# Mutating a nanobody against a Sphingomonadaceae nucleotidyltransferase domain protein

The starting design was a 125-residue nanobody (VHH) set against a nucleotidyltransferase domain-containing protein from Sphingomonadaceae. All structures and binding outcomes here were computed, and none was measured.

Target sequence: MTESVAVYGFGSFFNGKARPHDIDLLLVHRSTDSESCKFAIDCKAQIKSELPAADVVMLSQAEAESLDFLERAKAIKLDNVSAATMEADVRELANRLLRR

Starting nanobody, numbered sequentially along the chain: QVQLVESGGGVVQPGRSLRLSCAASGSDYSIEIMGWYRQAPGKQRELVASITSKDGTTNYADSVKGRFTISRDNSKNTMYLQMNSLKPEDTAVYYCYAKAWRYDDDPGGSLKEYWGQGTQVTVSS

A model of the two together, with the target as the first chain:
């Protein structure tokens, strides 16, 4: 099984009118299992290296559902990042966000 | 902002128990999730347990299920981790964390992660 995370944007960078200092990103990962958490942590680190201004929060799928986070935050789906192509996926995402 | 202070770590023999506490302080925040990660020397941090504030839903790493219990006292903004039947493999620095809404100029607020400084748990035979 190849691990993957769904990446969402939220907060003022994506929904606000102010000029924010941070890019708020949410990683939704499969579960609280060791493999899922490890990949989410690795992905967060890769995103921080490409986007130092990013503030990355991780939630498992169950946590995101329990909090109703996606609706509460008006989160916008941005992309998925696969373990098989993590660096390329993150670079493409980072390039897209920096053009905004 | 939220500040987190862990306490309760120490050195114990295998099979004994410890109770960790994490006190949260701050204003203008709504804490949504609290939990514990741990990090053993030379290893990555791993999730130990988490608890949601909405309905008290708990999650546990497979390695601690049945031995550890997470709970939260909302009136004190304090979270507890009861660690029973401790094993040498549980030796690590235990970090309290919180995911909290911060209400600022963002529509609907923003979710931020906060971490404590860590408390050492050593299980020595």
């Amino acid at each position: 099984m190849t691990e993957s995370v769904a990446v969402y944007g939220f907060g003022s960078f994506f929904n606000g009118k102010a000029r924010p200092h941070d890019i708020d990103l949410l990683l939704v990962h499969r579960s609280t299992d060791s493999e899922s958490c490890k990949f989410a942590i690795d992905c967060k680190a890769q995103i921080k290296s490409e986007l130092p201004a990013a503030d990355v929060v991780m939630l498992s799928q169950a946590e995101a559902e329990s909090l109703d986070f996606l609706e509460r935050a008006k989160a916008i789906k941005l992309d998925n990042v696969s373990a098989a192509t993590m660096e390329a996926d993150v670079r493409e995402l980072a390039n897209r966000l920096l053009r905004r | 902002q939220v500040q987190l202070v862990e306490s309760g770590g120490g050195v114990v023999q295998p099979g004994r128990s410890l109770r960790l506490s994490c006190a949260a302080s701050g204003s203008d925040y709504s804490i949504e999730i609290m939990g514990w990660y741990r990090q053993a020397p030379g290893k990555q941090r791993e999730l130990v347990a988490s608890i949601t504030s909405k309905d008290g839903t708990t999650n546990y790493a497979d390695s601690v299920k049945g031995r550890f219990t997470i709970s939260r006292d909302n009136s004190k903004n304090t979270m507890y981790l009861q660690m029973n039947s401790l094993k040498p493999e549980d030796t690590a620095v235990y970090y309290c964390y919180a995911k909290a809404w911060r209400y600022d100029d963002d529509p609907g607020g923003s979710l931020k992660e906060y971490w404590g400084q860590g408390t050492q748990v050593t299980v020595s035979s």

In CDR1, E32 and I33 lay against target L67, with E32 also forming a salt bridge to target R72. In CDR2, K54 hydrogen-bonded to the backbone of target S66, and N59 rested on target T32. Framework residues Q44 and L47 met target T32, C37, K38 and D42.

CDR3 placed W101 over target F69, R72 and A73, and L111 against target V57, L59 and F69. Its K99, K112 and E113 paired respectively with target E63, the target's D22/D24/D55 cluster and target K44. Each variant was built on, and compared with, the best design so far, called the parent sequence.

## Variant 1: E32D/I33R/W101Y/E113Y

Adding E32D/I33R/W101Y/E113Y was predicted to make binding far weaker. The nanobody could no longer be placed reliably, so its new contacts were unknown. Tyrosine could not reproduce the salt bridge from E113 to target K44, and arginine put a charge where I33 had met target L67, but no single mutation could be blamed.

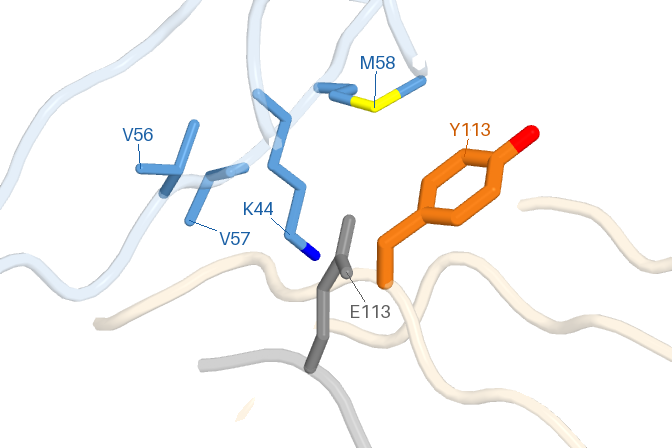
E113Y with target K44, V56, V57 and M58, showing the old side chain in gray, the new one in orange and target residues in blue. Here and below, any dashes link polar atoms that lie close in one sampled model; the description keeps to bonds found in a majority of the models.

## Variant 2: G109L

There was reason to expect that G109L weakened binding. This CDR3 glycine had made no lasting target contact, and leucine only grazed target F10 and G11. The loop may have given up glycine's backbone freedom while burying little in return.

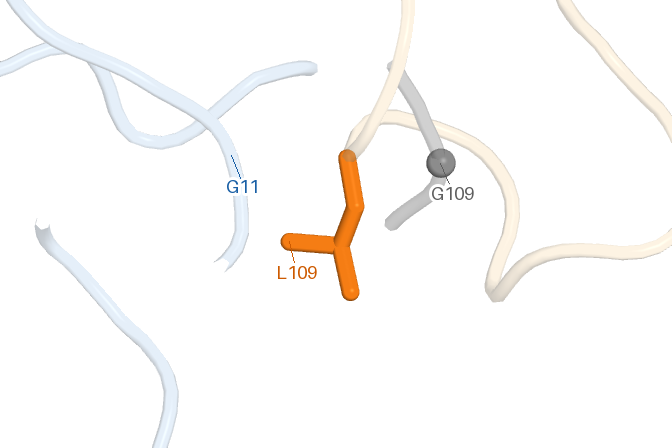
G109L with target G11.

## Variant 3: D106V/S110T/L111S/K112R

For D106V/S110T/L111S/K112R, the computed binding verdict was strongly unfavorable. No dependable pose emerged. Binder D106 and S110 had only brushed the target, whereas L111 had covered nonpolar side chains and K112 had engaged the aspartate cluster. Shrinking the leucine to a polar serine was a plausible cause, though it was not tested alone.

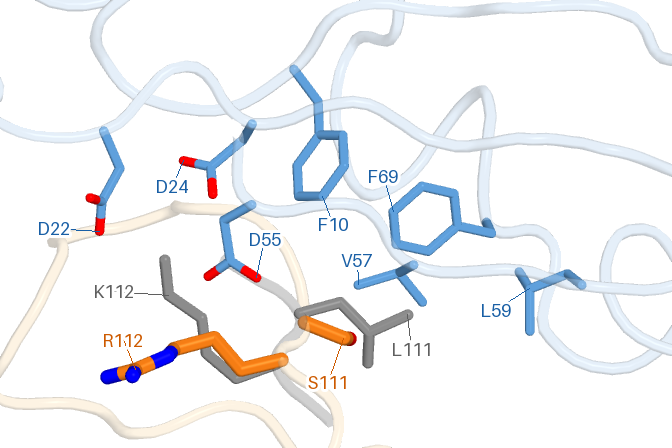
L111S and K112R laid onto the parent's pose, with target F10, D22, D24, D55, V57, L59 and F69.

## Variant 4: W101E

Against the parent sequence, W101E won on predicted affinity. The tryptophan's packing over target F69, R72 and A73 gave way to a salt bridge with R72, while binder E32 lost its own bridge to that arginine. Position 101 may have been the better place from which to pair with this charge. W101E was carried forward.

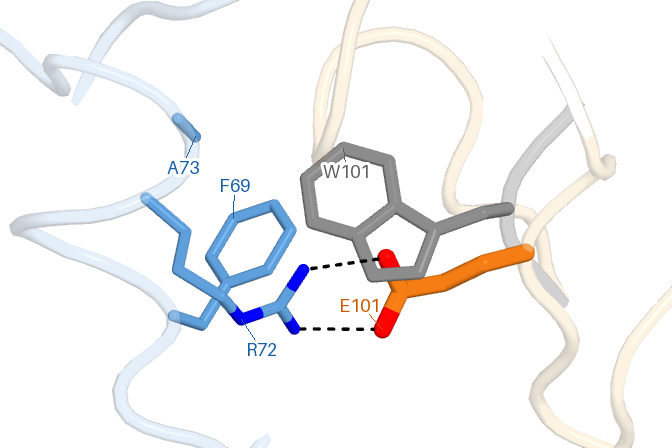
W101E with target F69, R72 and A73.

## Variant 5: N59F/P107N/G108E

If N59F/P107N/G108E was made, the nanobody was expected to bind worse. F59 reached target A62 and E63 but lost the asparagine's hydrogen bond to target T32. In CDR3, N107 and E108 gave up light contacts around target R72 and A73, with E108 just skimming target G11 and S12. Binder I33 gained packing on target L67 and binder S50 a hydrogen bond to target E63, but K54 lost its bond to target S66.

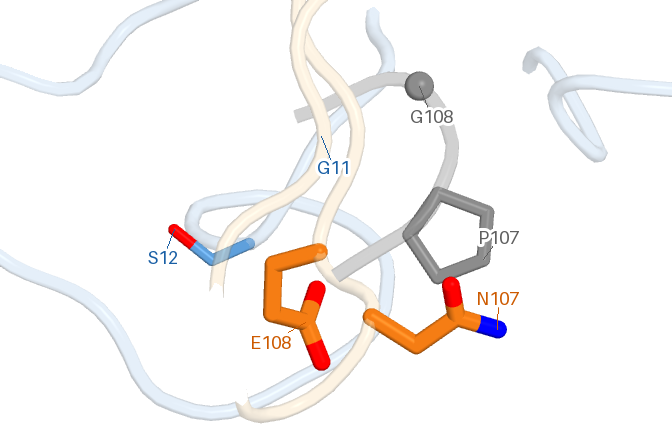
G108E and P107N with target G11 and S12, the old binder laid onto the new pose.

## Variant 6: D28I/G108D/G109L/K112R

With D28I/G108D/G109L/K112R, the modelled association seemed to deteriorate sharply. Yet D108 hydrogen-bonded to the backbone of target S12, L109 covered target F69, R72 and A73, and R112 added target D22 to the lysine's partners. Binder position 28 stayed out of contact. These apparent gains did not explain the loss.

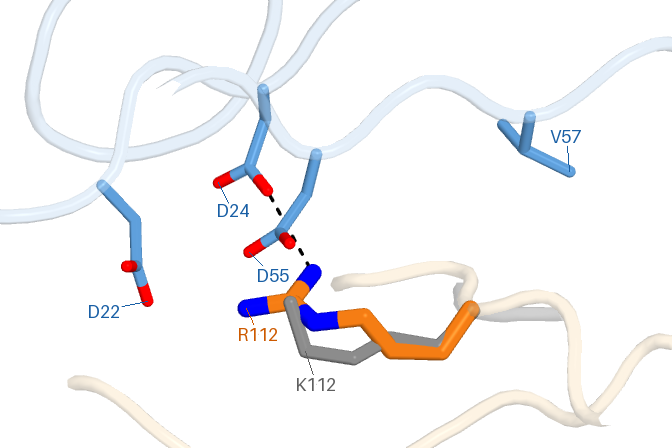
K112R with target D22, D24, D55 and V57.

## Variant 7: A100G/E101M/G109L

Adding A100G/E101M/G109L was expected to weaken binding. M101 traded the salt bridge with target R72 for packing against target L67 and F69. L109 again lay over target F69, R72 and A73, and binder P107 settled on target G11 and S12. The missing charge pair may have outweighed this packing, although G100, itself out of contact, could also have loosened the loop.

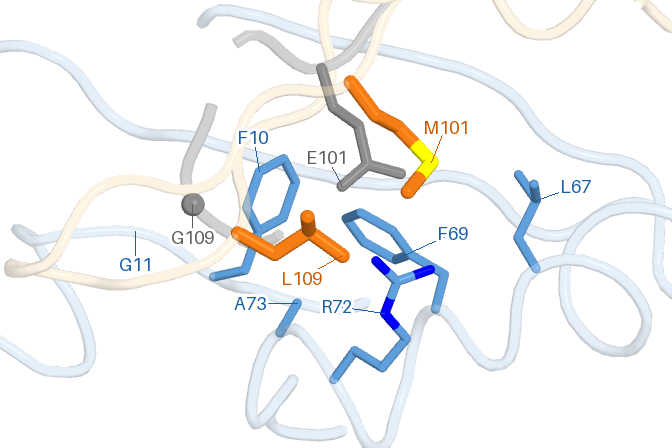
G109L and E101M with target F10, G11, L67, F69, R72 and A73.

## Variant 8: N59M

The prediction gave reason to expect weaker binding from N59M. Methionine still lay against target T32 and reached target E63, but the hydrogen bond to T32 disappeared. Binder I33 and S50 gained the same contacts as in variant 5, while binder D62 came close to the like-charged target D33. This single mutation suggested that the small polar asparagine was worth more here than extra nonpolar surface, though the repulsion may also have mattered.

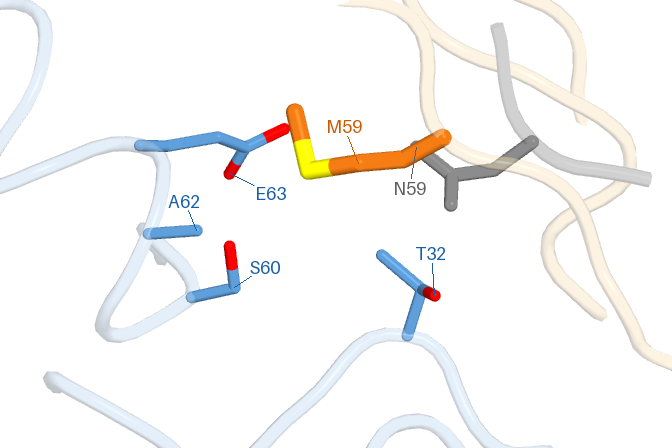
N59M with target T32, S60, A62 and E63.

## Variant 9: N59S/P107I/G109Y/L111G

For N59S/P107I/G109Y/L111G, the predicted verdict on binding was very unfavorable. The complex had no trustworthy arrangement. Glycine removed the side chain with which L111 had covered target F10, V57 and F69, and serine shortened the partner of target T32. Either could have hurt, as could the changes at the lightly engaged loop positions 107 and 109.

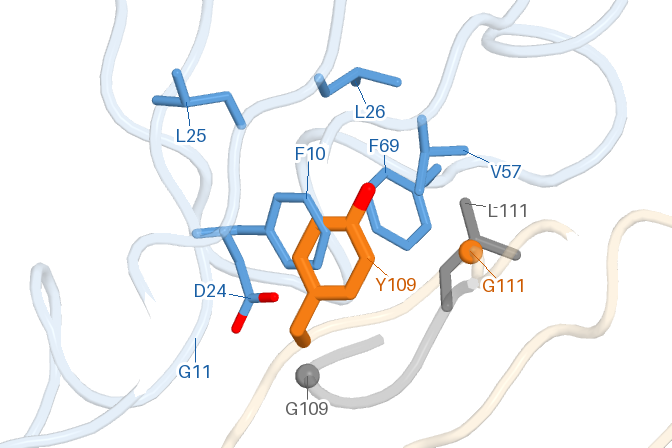
L111G and G109Y laid onto the parent's pose, with target F10, G11, D24, L25, L26, V57 and F69.

## Variant 10: K54R/G108F/G109T

Against the parent sequence, K54R/G108F/G109T lost on computed affinity. R54 kept the bond to the backbone of target S66. Where the glycines had made only glancing contact, F108 rested on target N15 and G16 and T109 on target A73, while binder I33 gained target L67. Nothing in these contacts accounted for the decline.

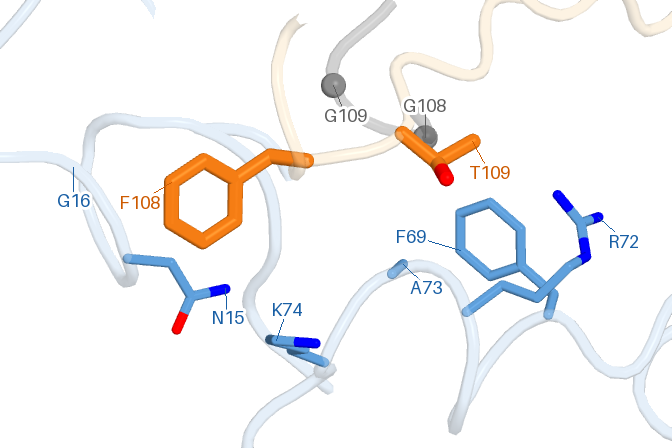
G108F and G109T with target N15, G16, F69, R72, A73 and K74, the old binder laid onto the new pose.

## Variant 11: E32L/T52I/T57K/G108Y

Once E32L/T52I/T57K/G108Y was made, the nanobody was predicted to bind better. Y108 packed against target G11 and N15 and formed a backbone-to-backbone hydrogen bond with G11. L32 offered target L67 a nonpolar partner in place of a glutamate that had already lost its salt bridge, and I33 joined it there. I52 only brushed target E63 and S66, and K57 made no steady contact. Positions 32 and 108 looked the likeliest contributors, but neither was isolated. All four mutations were carried forward.

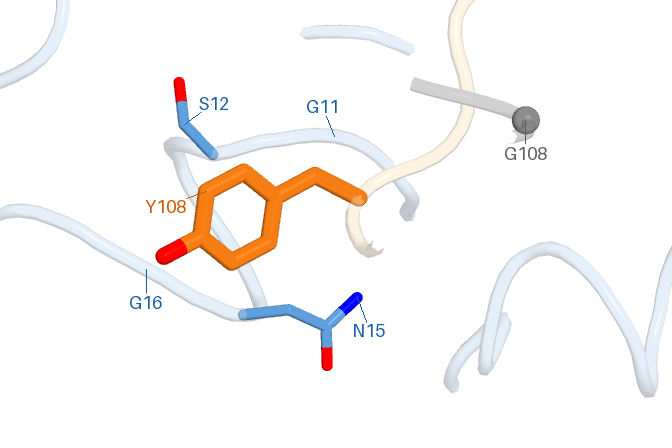
G108Y with target G11, S12, N15 and G16, the old binder laid onto the new pose.

## Variant 12: K112R

With K112R, the modelled association seemed to hold about level. Lysine had bridged target D24 and D55, whereas arginine bridged only target D55 and also lay against it. Either positive side chain appeared adequate, and the parent sequence kept K112.

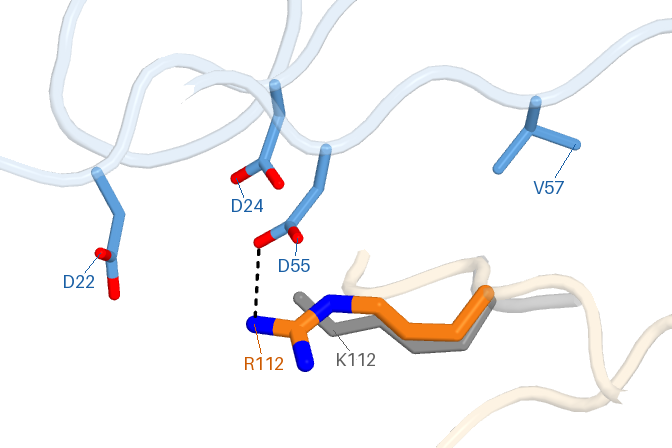
K112R with target D22, D24, D55 and V57.

## Variant 13: K54R/E101A/Y108R/L111R

Adding K54R/E101A/Y108R/L111R was predicted to make binding much weaker. The nanobody took a different pose, with R54 on target N95 and R108 on target F14 and I76. A101 touched nothing steadily, and R111 left the nonpolar patch to pair with target E92, close to the like charge of target R96. Removing the partner of target R72 while putting a charge at 111 probably undermined the original fit.

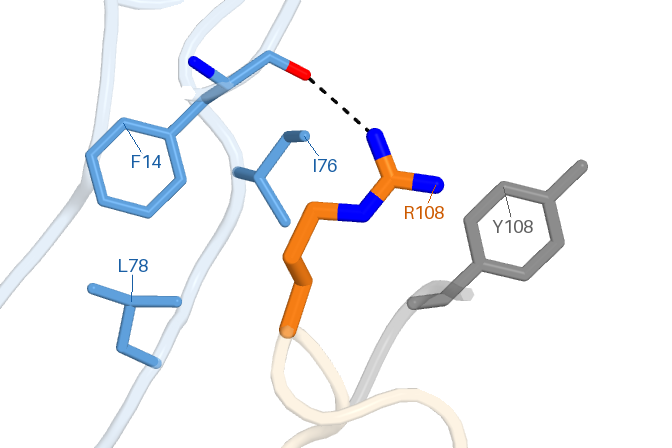
Y108R with target F14, I76 and L78, the old binder laid onto the new pose.

## Variant 14: S30T/G109L/S110I

There was reason to expect that S30T/G109L/S110I strengthened binding. L109 covered target F69, R72 and A73, replacing a scarcely engaged glycine, while T30 and I110 had no stable target contact. Binder Y108 exchanged its hydrogen bond with target G11 for one to the backbone of target N15, and K112 lost its bridge to target D24.

L109 occupied the surface once held by W101, which might explain why it had not helped in variant 2. However, it had reached that same surface in the losing variants 6 and 7, so any benefit appeared to depend on the surrounding sequence. All three mutations entered the parent sequence.

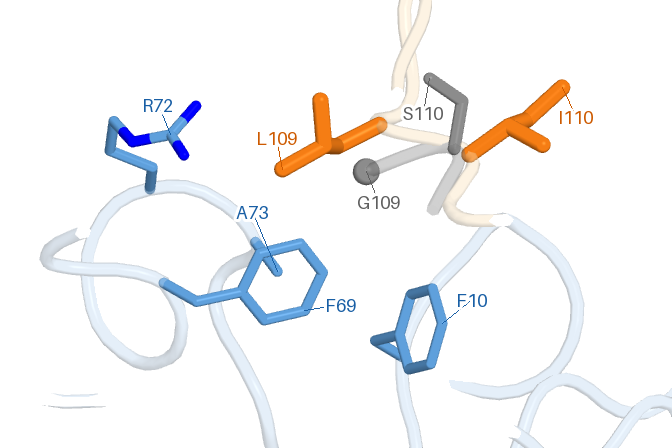
G109L and S110I with target F10, F69, R72 and A73.

## Variant 15: K54L/D55L/N59L/L111Q

For K54L/D55L/N59L/L111Q, the computed binding verdict was heavily unfavorable. No reliable placement was found. The leucine side chains could not supply the hydrogen bonds that binder K54 and D55 had made to target S66, or that N59 had made to target T32. Glutamine at 111 posed the opposite mismatch, a polar amide where leucine had faced nonpolar residues. Both kinds of change may have contributed.

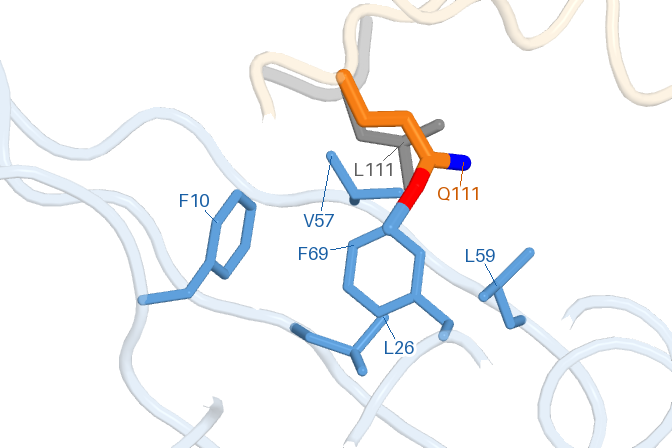
L111Q with target F10, L26, V57, L59 and F69.

## Variant 16: D55Y/E101Y/Y108A

Against the parent sequence, D55Y/E101Y/Y108A lost by a wide margin on predicted affinity. Its pose was too uncertain to interpret. The mutations removed the binder aspartate bonded to target S66, the glutamate paired with target R72 and the ring lying along target G11, S12, N15 and G16. Their separate costs were unknown.

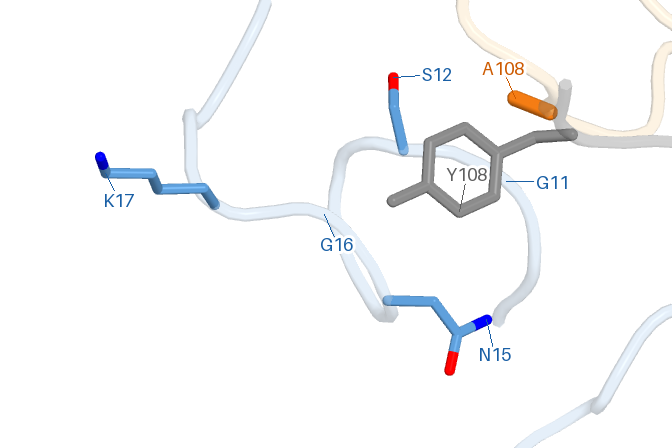
Y108A laid onto the parent's pose, with target G11, S12, N15, G16 and K17.

## Variant 17: L32F/I33D/I52Y

If L32F/I33D/I52Y was made, the nanobody was expected to bind far worse. No convincing complex was obtained. Aspartate put a negative charge where I33 had rested on target E63 and L67, a likely mismatch with both. The larger rings at binder positions 32 and 52 may also have crowded target L67.

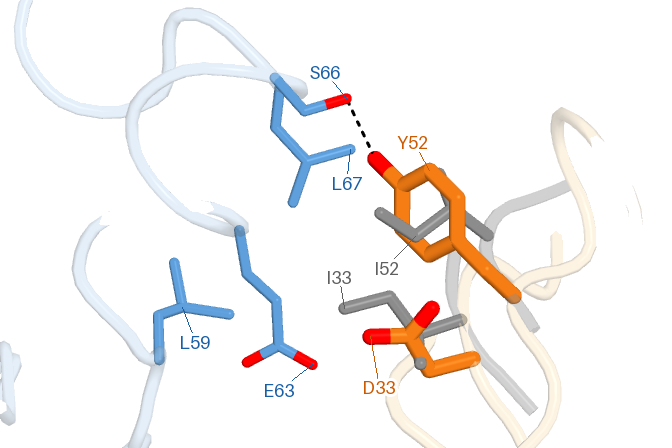
I33D and I52Y with target L59, E63, S66 and L67.

## The resulting design: S30T/E32L/T52I/T57K/W101E/G108Y/G109L/S110I

Variant 14 was the best overall, combining its own mutations with those of variants 4 and 11. It was predicted to bind far better than the starting design, and its interface was modelled with confidence.

Final sequence: QVQLVESGGGVVQPGRSLRLSCAASGSDYTILIMGWYRQAPGKQRELVASIISKDGKTNYADSVKGRFTISRDNSKNTMYLQMNSLKPEDTAVYYCYAKAERYDDDPYLILKEYWGQGTQVTVSS

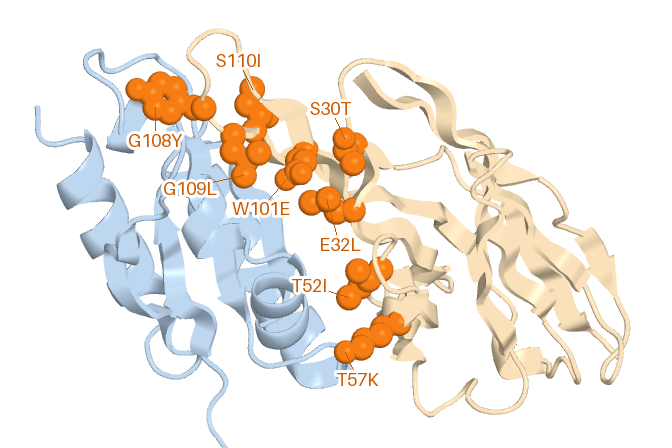
The whole final complex, with the target in pale blue, the binder in pale orange and side chains that differ from the start as orange spheres.

## What the target wanted from a binder

The predictions favored a CDR3 with nonpolar packing flanked by matched charges. Leucine at 111 covered target F10, V57, L59 and F69, and every variant that replaced it fared far worse, although always alongside other mutations. Glutamate at 101, facing target R72, was the only improvement shown by a single mutation. Lysine or arginine at 112 suited target D55, and E113 paired with target K44. The best design also set tyrosine at 108 against target G11 and N15 and leucine at 109 over target F69, R72 and A73, though filling these sites did not guarantee a gain.

Elsewhere, the favored design had aliphatic residues at 32 and 33 against target L67, hydrogen-bonding K54 and D55 at target S66, and asparagine at 59 for target T32. Binder K99 and framework Y37, Q44 and L47 also made contact but were never varied.

The predictions argued against small, polar or charged residues at 111, a charge at 33, nonpolar replacements at 59 and loss of the acid at 101, mostly on the evidence of combined mutations. They also argued against judging a design by added contacts alone, since several variants gained contacts and were still expected to bind worse.